Target, a DUF7053 domain-containing protein from leotiomyceta (possibly one domain of it): MATTSISTPLPANVSEQQVITALHNHDLMIKTLCPALVSYELDSGDSSTQATYNVTDKKPIGQTTYKLTLTNVEGGVDSLVDAKPPVGSLKIAGKWRVAGGNLQEDVEIDGNMVTKKMAKGNVEKTHPEQQSKLLEEAAKA

Starting antibody Fv: VH: EVQLVQSGPELKKPGASVKVSCKASGYTSTNYVMNWVRQAPGQGLEWMGWIDTYFDKITYADDFKGRFVFSLDTSVSTAYLQISSLKAEDTAVYYCERRNGESNWGQGTLVTVSS VL: DIQVTQSPSSLSASVGDRVTITCITSTDISKYLNWYQQKPGKVPKLLISGANTLQPGVPSRFSGSGSGTDFTLTISSLQPEDVATYYCLQTYDLPLTFGQGTKVEIK

Computed backbone of the complex, before any changes:
């Protein structure tokens, strides 16, 4: 199990409730977290509470489709990516919380050693910008 | 169903170069790993490395860093193995294997290096 | 590099015999081990992935077991068409490493 955490201070023009509302908006979450998004579709559940989506992203070569489960909770959202890399498996669990003037994301990653290392590096490189973009969208509410 | 067809056998002299091709048909647009595997005559299987299109990374096993180069031409669905400065000990069958959950092997390419 | 030690290097058995091939790894690799079959003059074929997941079309007499460092491929009742060399491959960390192979013959 590999872990990492990302925290972004809330801008002065956005409230904690605006961020929580944005985190509960699954369309916004998917579009913000998946900048290479080709498409997504509801697989199961209810988008107002808990739903699983089939998400298709563009890669430099081809596309990849994975399952994303978003579960609304008090103060945030839980995410679970269940991906099928070409070999092995990859699960990325995120806990998104708004507290103390910060957007906090706690991440747990499961897979073989290669897959965990690659996924952790990608999360640490890309998620700070994704959090900032999400906060920008939350301010528009 | 994915099929991998490799280029034909090669007879080379030491110091020459060779480029083995591995063409995929029945291809889907999913990401994959293309392994390269060597088998010297009468010997076991040896992992040379791979092209990983999911993480967009090429990895070589230590014995294959330098003279061995993997590449991919997506316009013709073909992977390549190039071996430069050929040595007699490079004599082997070279396999490509595509993984995307499933496993599909090319038929192998015999490269013979002799003076 | 993760060392993979495969045993025996060869064996000879009768049709109907139970055959067991072992792979031992130098470090804990969880379940990330594959088994391959290579019949004489043929290309390798994946039989089992993730230590114990039988691939489609592979006869049910083949099974895999183990986790951590000790792994076993079992053929419950050897058939003439099972004459082959069998290889394990650890897929936990790079570089991937094959066992030395086990040649299986019929008496």
């Amino acid at each position: 199990m590999a872990t990492t955490s990302i925290s972004t201070p809330l801008p002065a023009n956005v409230s904690e409730q605006q961020v929580i509302t944005a985190l509960h908006n699954h369309d916004l979450m998917i579009k913000t977290l998946c900048p290479a998004l080709v498409s997504y579709e509801l697989d199961s559940g209810d988008s107002s509470t808990q739903a699983t989506y089939n998400v298709t992203d563009k890669k430099p070569i081809g596309q990849t489709t994975y399952k994303l489960t978003l579960t609304n909770v008090e103060g945030g959202v839980d995410s679970l990516v269940d991906a099928k890399p070409p070999v092995g498996s990859l699960k990325i669990a995120g806990k998104w919380r708004v507290a103390g003037g910060n957007l906090q994301e706690d991440v747990e990653i499961d897979g073989n050693m290669v897959t965990k290392k690659m996924a952790k590096g990608n999360v640490e490189k890309t998620h700070p910008e994704q959090q900032s973009k999400l906060l920008e969208e939350a301010a528009k509410a | 169903e994915v099929q991998l067809v490799q280029s034909g056998p090669e007879l080379k002299k030491p110091g020459a170069s060779v480029k083995v091709s591995c063409k995929a048909s029945g291809y889907t647009s999913t990401n994959y790993v293309m392994n390269w595997v060597r088998q010297a005559p009468g010997q076991g299987l040896e992992w040379m490395g791979w092209i990983d299109t999911y993480f967009d990374k090429i990895t070589y096993a230590d014995d294959f860093k330098g003279r061995f180069v993997f590449s991919l031409d997506t316009s013709v669905s073909t992977a390549y193995l190039q071996i430069s400065s050929l040595k007699a000990e490079d004599t082997a069958v070279y396999y490509c294997e595509r993984r995307n959950g499933e496993s599909n092997w090319g038929q192998g390419t015999l490269v013979t290096v002799s003076s | 590099d993760i060392q993979v030690t495969q045993s025996p290097s060869s064996l000879s058995a009768s049709v109907g015999d139970r055959v067991t091939i072992t792979c031992i790894t130098s470090t804990d690799i969880s379940k990330y081990l594959n088994w391959y079959q290579q019949k004489p003059g043929k290309v390798p074929k994946l039989l089992i992935s993730g230590a114990n997941t039988l691939q489609p079309g592979v006869p049910s007499r083949f099974s895999g077991s183990g986790s951590g460092t000790d792994f076993t491929l079992t053929i419950s009742s050897l058939q003439p068409e099972d004459v082959a060399t069998y290889y394990c491959l650890q897929t936990y960390d790079l570089p991937l490493t094959f066992g030395q192979g086990t040649k299986v013959e019929i008496k």

The site spans the target's K59–T64 stretch, its P85–P86–V87 loop, and G111–M118, where a loop runs into a helix. The heavy chain meets all three, while the light chain sits at G111–V114. Numbering is sequential along each chain, not by an antibody scheme. All structures and binding changes here are computed, and none has been checked by measurement.

The first candidate is heavy-chain D52→F, in CDR-H2, where the aspartate has no lasting target contact. On this prediction, the substitution would make binding much weaker. No reliable pose emerges, so contacts cannot explain the loss. The starting Fv remains the working design.

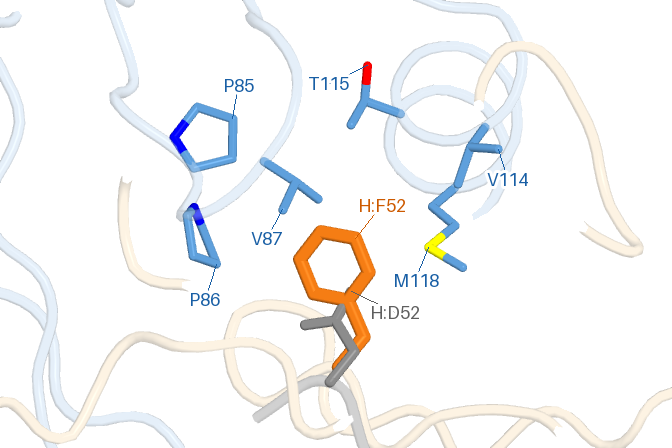
Heavy-chain D52→F near target P85, P86 and M118, with the old side chain gray, the new one orange and target residues blue. Only one of the repeated predictions is pictured each time, with dashes for its possible hydrogen bonds; the text follows the consensus of the predictions, so the two can differ.

Next is light-chain T91→D + Y92→W + L94→I, in CDR-L3. The T91 and Y92 backbones hydrogen-bond to target N112, Y92 also engages M113, and L94 touches V114. If these substitutions are made, binding is likely to be better. D91 and I94 keep the old contacts. W92 still lies against N112 and M113, but trades the N112 bond for a backbone bond to V114. Heavy-chain T30 picks up target I61 and G62. Better backbone pairing may help, though no substitution can be credited alone. All three enter the working design.

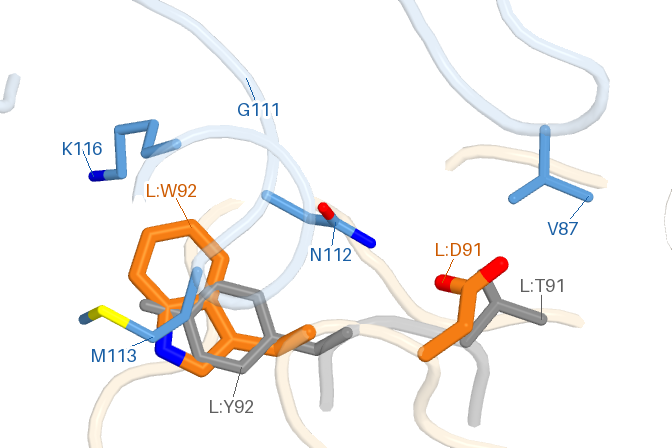
Light-chain Y92→W and T91→D beside target G111, N112 and M113.

Heavy-chain Y54→H + light-chain Y32→F + light-chain D93→Y follows. Y54 rests on target P85 and P86 and bonds to K59 through its backbone, Y32 hydrogen-bonds to the N112 backbone, and D93 touches M113. With these made, the binder is predicted to grip far more loosely than the working design. The model finds no dependable pose. Removing two tyrosine hydroxyls could matter, but the cause cannot be assigned.

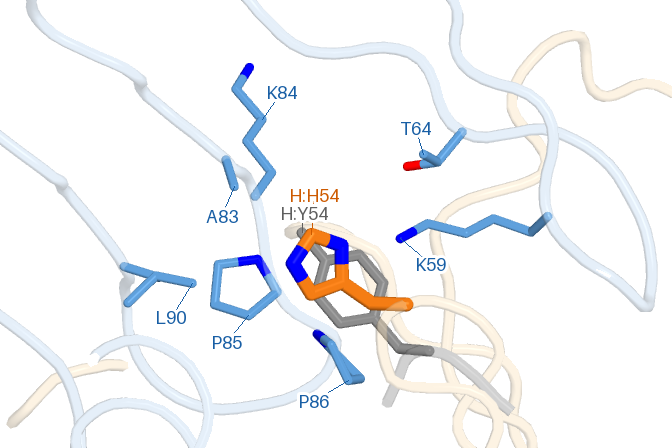
Heavy-chain Y54→H near target K59, P85 and P86.

Heavy-chain N31→H replaces a CDR-H1 residue that hydrogen-bonds to the target Q63 backbone. The predicted affinity is compromised. H31 touches target K59 and T64 and bonds to the I61 backbone, while heavy-chain T30 loses I61 and G62. The bulkier ring seems to gain its contacts at its neighbor's expense.

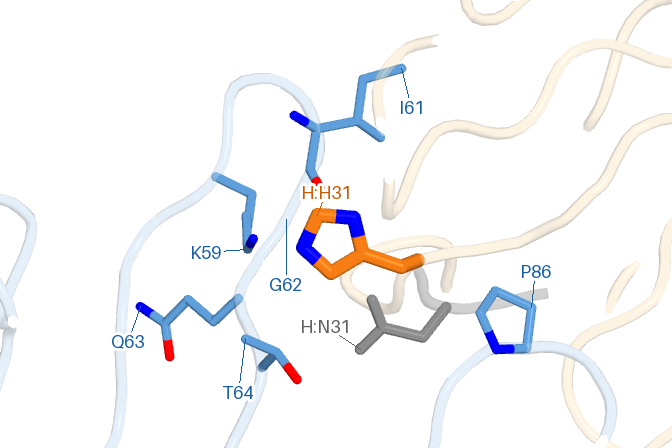
Heavy-chain N31→H with target K59, I61, Q63 and T64.

The next candidate is heavy-chain T30→Y + heavy-chain Y54→F + light-chain Y32→N. T30 hydrogen-bonds to the target I61 and Q63 backbones, Y54 covers P85 and P86, and Y32 holds N112. On this prediction, the set would weaken binding. Y30 lies along target K59 and G62–T64 without those bonds, and N32 only grazes N112. F54 keeps the prolines and adds A83 and L90. The lost hydrogen bonds are a plausible cause, though the effects are not separated.

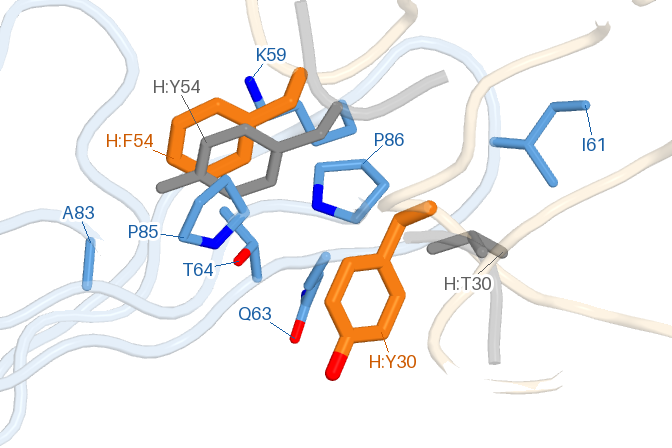
Heavy-chain Y54→F and T30→Y near target K59, Q63, P85 and P86.

Heavy-chain Y54→S removes the ring that sits on target P85 and P86. If this is done, binding is likely to be far poorer. S54 touches only P86, and the backbone bond to K59 is gone. Aromatic rings stack well on proline, and serine probably offers too little surface to replace that.

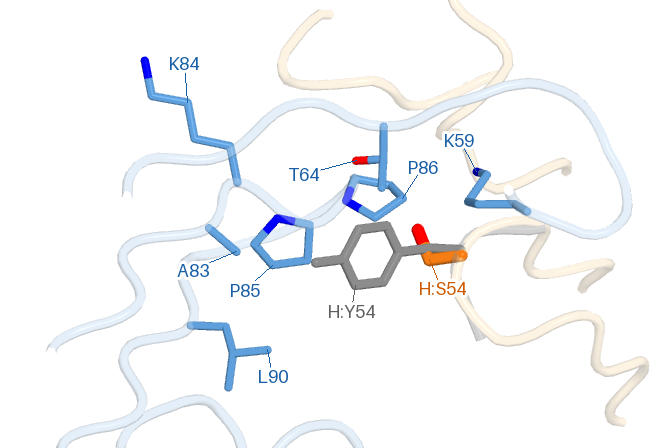
Heavy-chain Y54→S beside target K59, P85 and P86.

Heavy-chain D52→F returns, now with the altered light chain, and D52 still has no steady partner. The binder is expected to grip more loosely than the working design. F52 reaches target P86, V87, T115 and M118, but heavy-chain Y54 comes off both prolines. The two rings may compete for space in this pose.

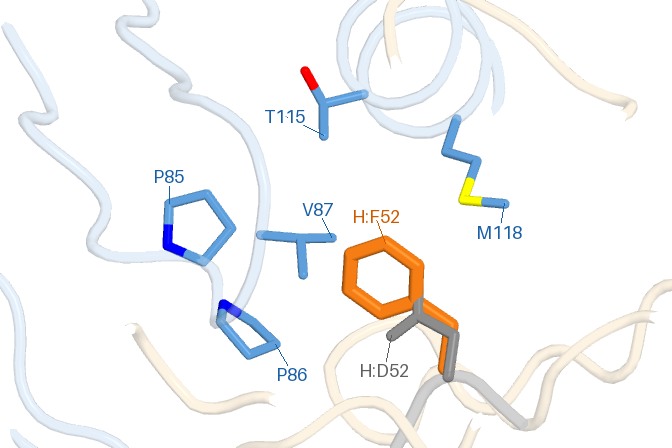
Heavy-chain D52→F between target P86, V87, T115 and M118.

Heavy-chain Y32→L changes a CDR-H1 residue that only brushes target P86. The computed affinity is about conserved. L32 makes no lasting contact and the pose shifts: heavy-chain N31 gains bonds to target T64 and T65, while T30 releases I61 and G62. These changes may roughly cancel. The working design keeps its tyrosine.

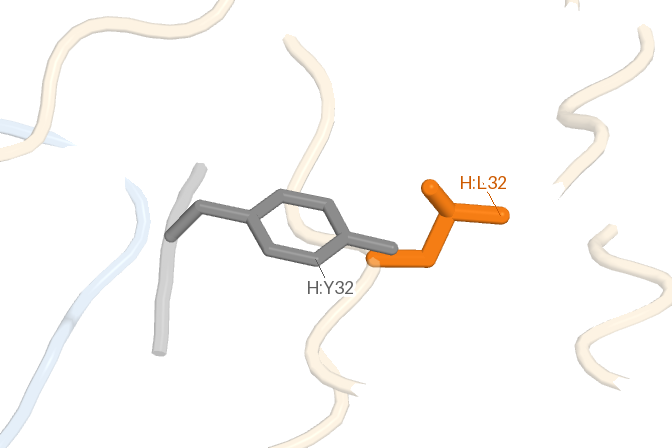
Heavy-chain Y32→L, with the old binder laid onto the new pose and no target residue close enough to draw.

Next comes heavy-chain F55→L + heavy-chain K57→Y + light-chain Y32→H. F55 lies against target T115 and M118, K57 against M118, and Y32 against N112, bonding to its backbone. On this prediction, the combination would make binding much weaker. Each new residue touches the same partners, but H32 lacks the hydrogen bond. That loss and the smaller residue at heavy-chain 55 may contribute, though the contacts hardly explain so large a drop.

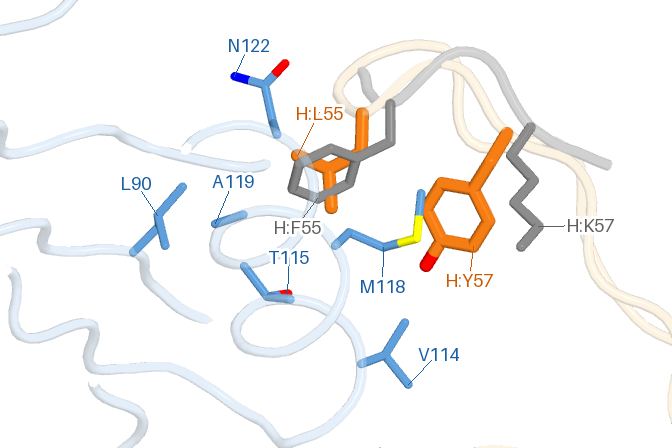
Heavy-chain F55→L and K57→Y against target T115 and M118.

Heavy-chain Y54→N puts a small amide in place of the ring over target P85 and P86. With it, binding is likely to be poorer. Like serine, N54 keeps P86 but loses P85 and the K59 bond. The predicted penalty is milder than serine's, yet both suggest that a small polar group cannot cover this surface.

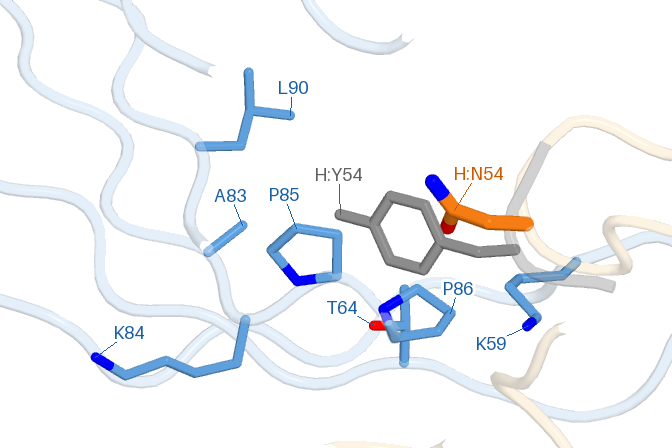
Heavy-chain Y54→N near target K59, P85 and P86.

Heavy-chain F55→G removes the side chain resting on target T115 and M118. The modelled binder grips more loosely than the working design. G55 scarcely reaches M118, heavy-chain K57 loses it too, and heavy-chain T30 lets go of target I61. The helix face probably needs nonpolar bulk, and glycine may also loosen the loop.

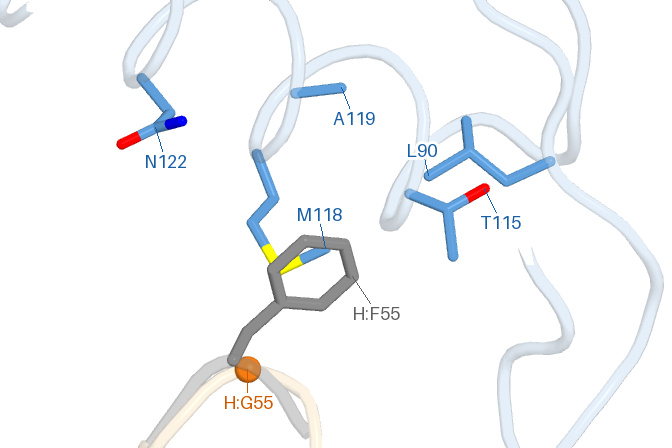
Heavy-chain F55→G facing target T115, M118 and A119.

Heavy-chain V33→A trims a CDR-H1 residue touching target P86. The predicted affinity is improved. A33 keeps that contact and the pose shifts. Heavy-chain W50 now reaches P86 and N31 bonds to target T64 and T65, while T30 leaves I61 and G62. The smaller side chain may let the proline loop settle closer. Heavy-chain Y32→L produced similar N31 bonds without a gain, so those alone are unlikely to be the reason. A33 joins the working design.

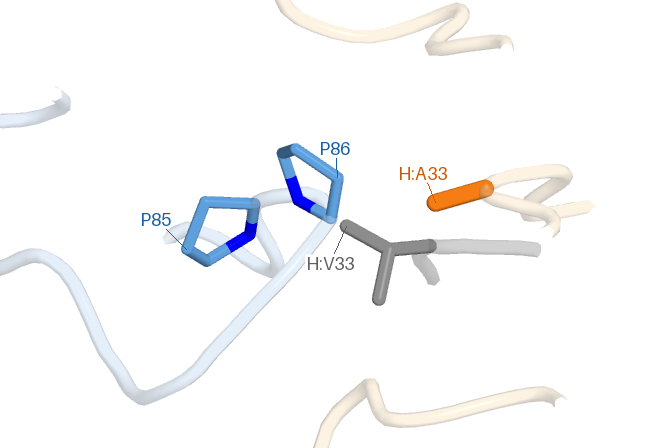
Heavy-chain V33→A beside target P85 and P86, with the old binder laid onto the new pose.

Heavy-chain F55→R replaces a ring that now contacts target L90, T115, M118 and A119. On this prediction, it would make binding weaker. R55 touches only V114 and M118, and the pose moves, taking heavy-chain W50 off P86 and breaking the N31 bond to target T65. A flexible, charged side chain seems ill suited to this largely nonpolar patch.

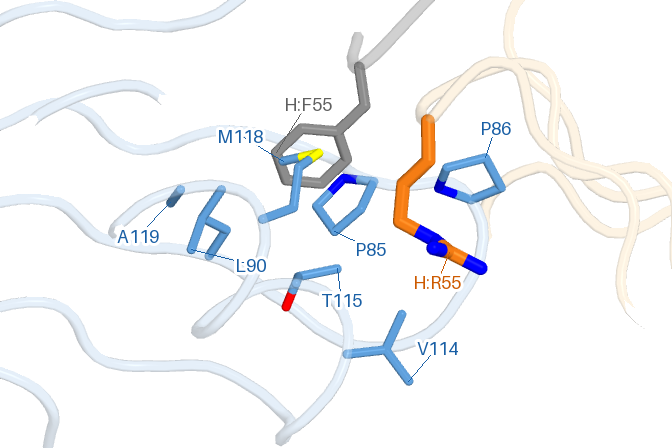
Heavy-chain F55→R near target L90, V114, T115 and M118.

Heavy-chain D52→F is now made alongside A33, in a pose where D52 touches target P86. If it is made here, binding is likely to be better. F52 bridges target P85 and P86 to T115 and M118. Heavy-chain Y54 leaves target L90 for V81 and I92, and T53 bonds to T64 instead of Q63. The only sequence difference from the previous attempt is A33, so trimming the valine probably lets the ring fit. F52 is carried forward.

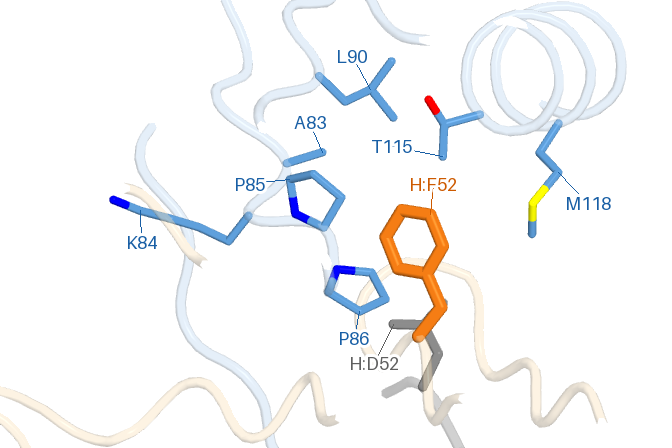
Heavy-chain D52→F among target P85, P86, T115 and M118.

Heavy-chain F52→L swaps that ring, spanning target P85, P86, T115 and M118, for a branched side chain. The binder is predicted to grip more loosely than the working design. L52 keeps only P86 and M118, and hydrogen bonds from heavy-chain N31 to target T64 and from heavy-chain N35 to P86 disappear. Leucine appears too small to fill the gap, so F52 stays.

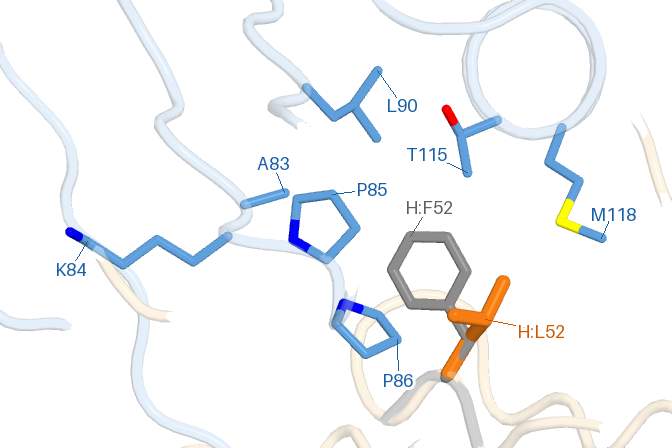
Heavy-chain F52→L with target P85, P86, T115 and M118.

The best design overall carries heavy-chain V33→A + D52→F and light-chain T91→D + Y92→W + L94→I. It is predicted to bind far better than the start, with a confidently modelled interface.

Final sequence: VH: EVQLVQSGPELKKPGASVKVSCKASGYTSTNYAMNWVRQAPGQGLEWMGWIFTYFDKITYADDFKGRFVFSLDTSVSTAYLQISSLKAEDTAVYYCERRNGESNWGQGTLVTVSS VL: DIQVTQSPSSLSASVGDRVTITCITSTDISKYLNWYQQKPGKVPKLLISGANTLQPGVPSRFSGSGSGTDFTLTISSLQPEDVATYYCLQDWDIPLTFGQGTKVEIK

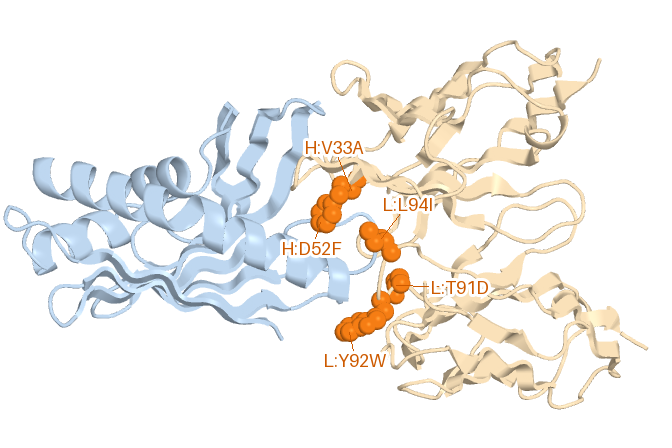
The final complex, with the target pale blue, the binder pale orange and side chains that differ from the start as orange spheres.

The predictions favor an aromatic CDR-H2 against this target's nonpolar surfaces. Heavy-chain W50 covers target P86, V87 and V114, and F52 fills the gap between the prolines and the helix. F55 lies on target L90, M118 and A119, while Y54 ends up against Y66, V81, A83 and I92. Phenylalanine at heavy-chain 52 is favored only once the small alanine is present at 33.

At the edges, the predictions favor hydrogen bonding. Small polar residues at heavy-chain 30 and 31 suit target T64 and T65. Light-chain D91, W92 and I94, supported only as a set, follow target N112–V114. Light-chain Y32 bonds to the target backbone nearby and seems worth keeping, although it is never changed alone.

The substitutions to avoid, on these predictions, are small polar residues at heavy-chain 54, glycine or arginine at 55, histidine at 31, leucine in place of F52, and phenylalanine at 52 while valine remains at 33.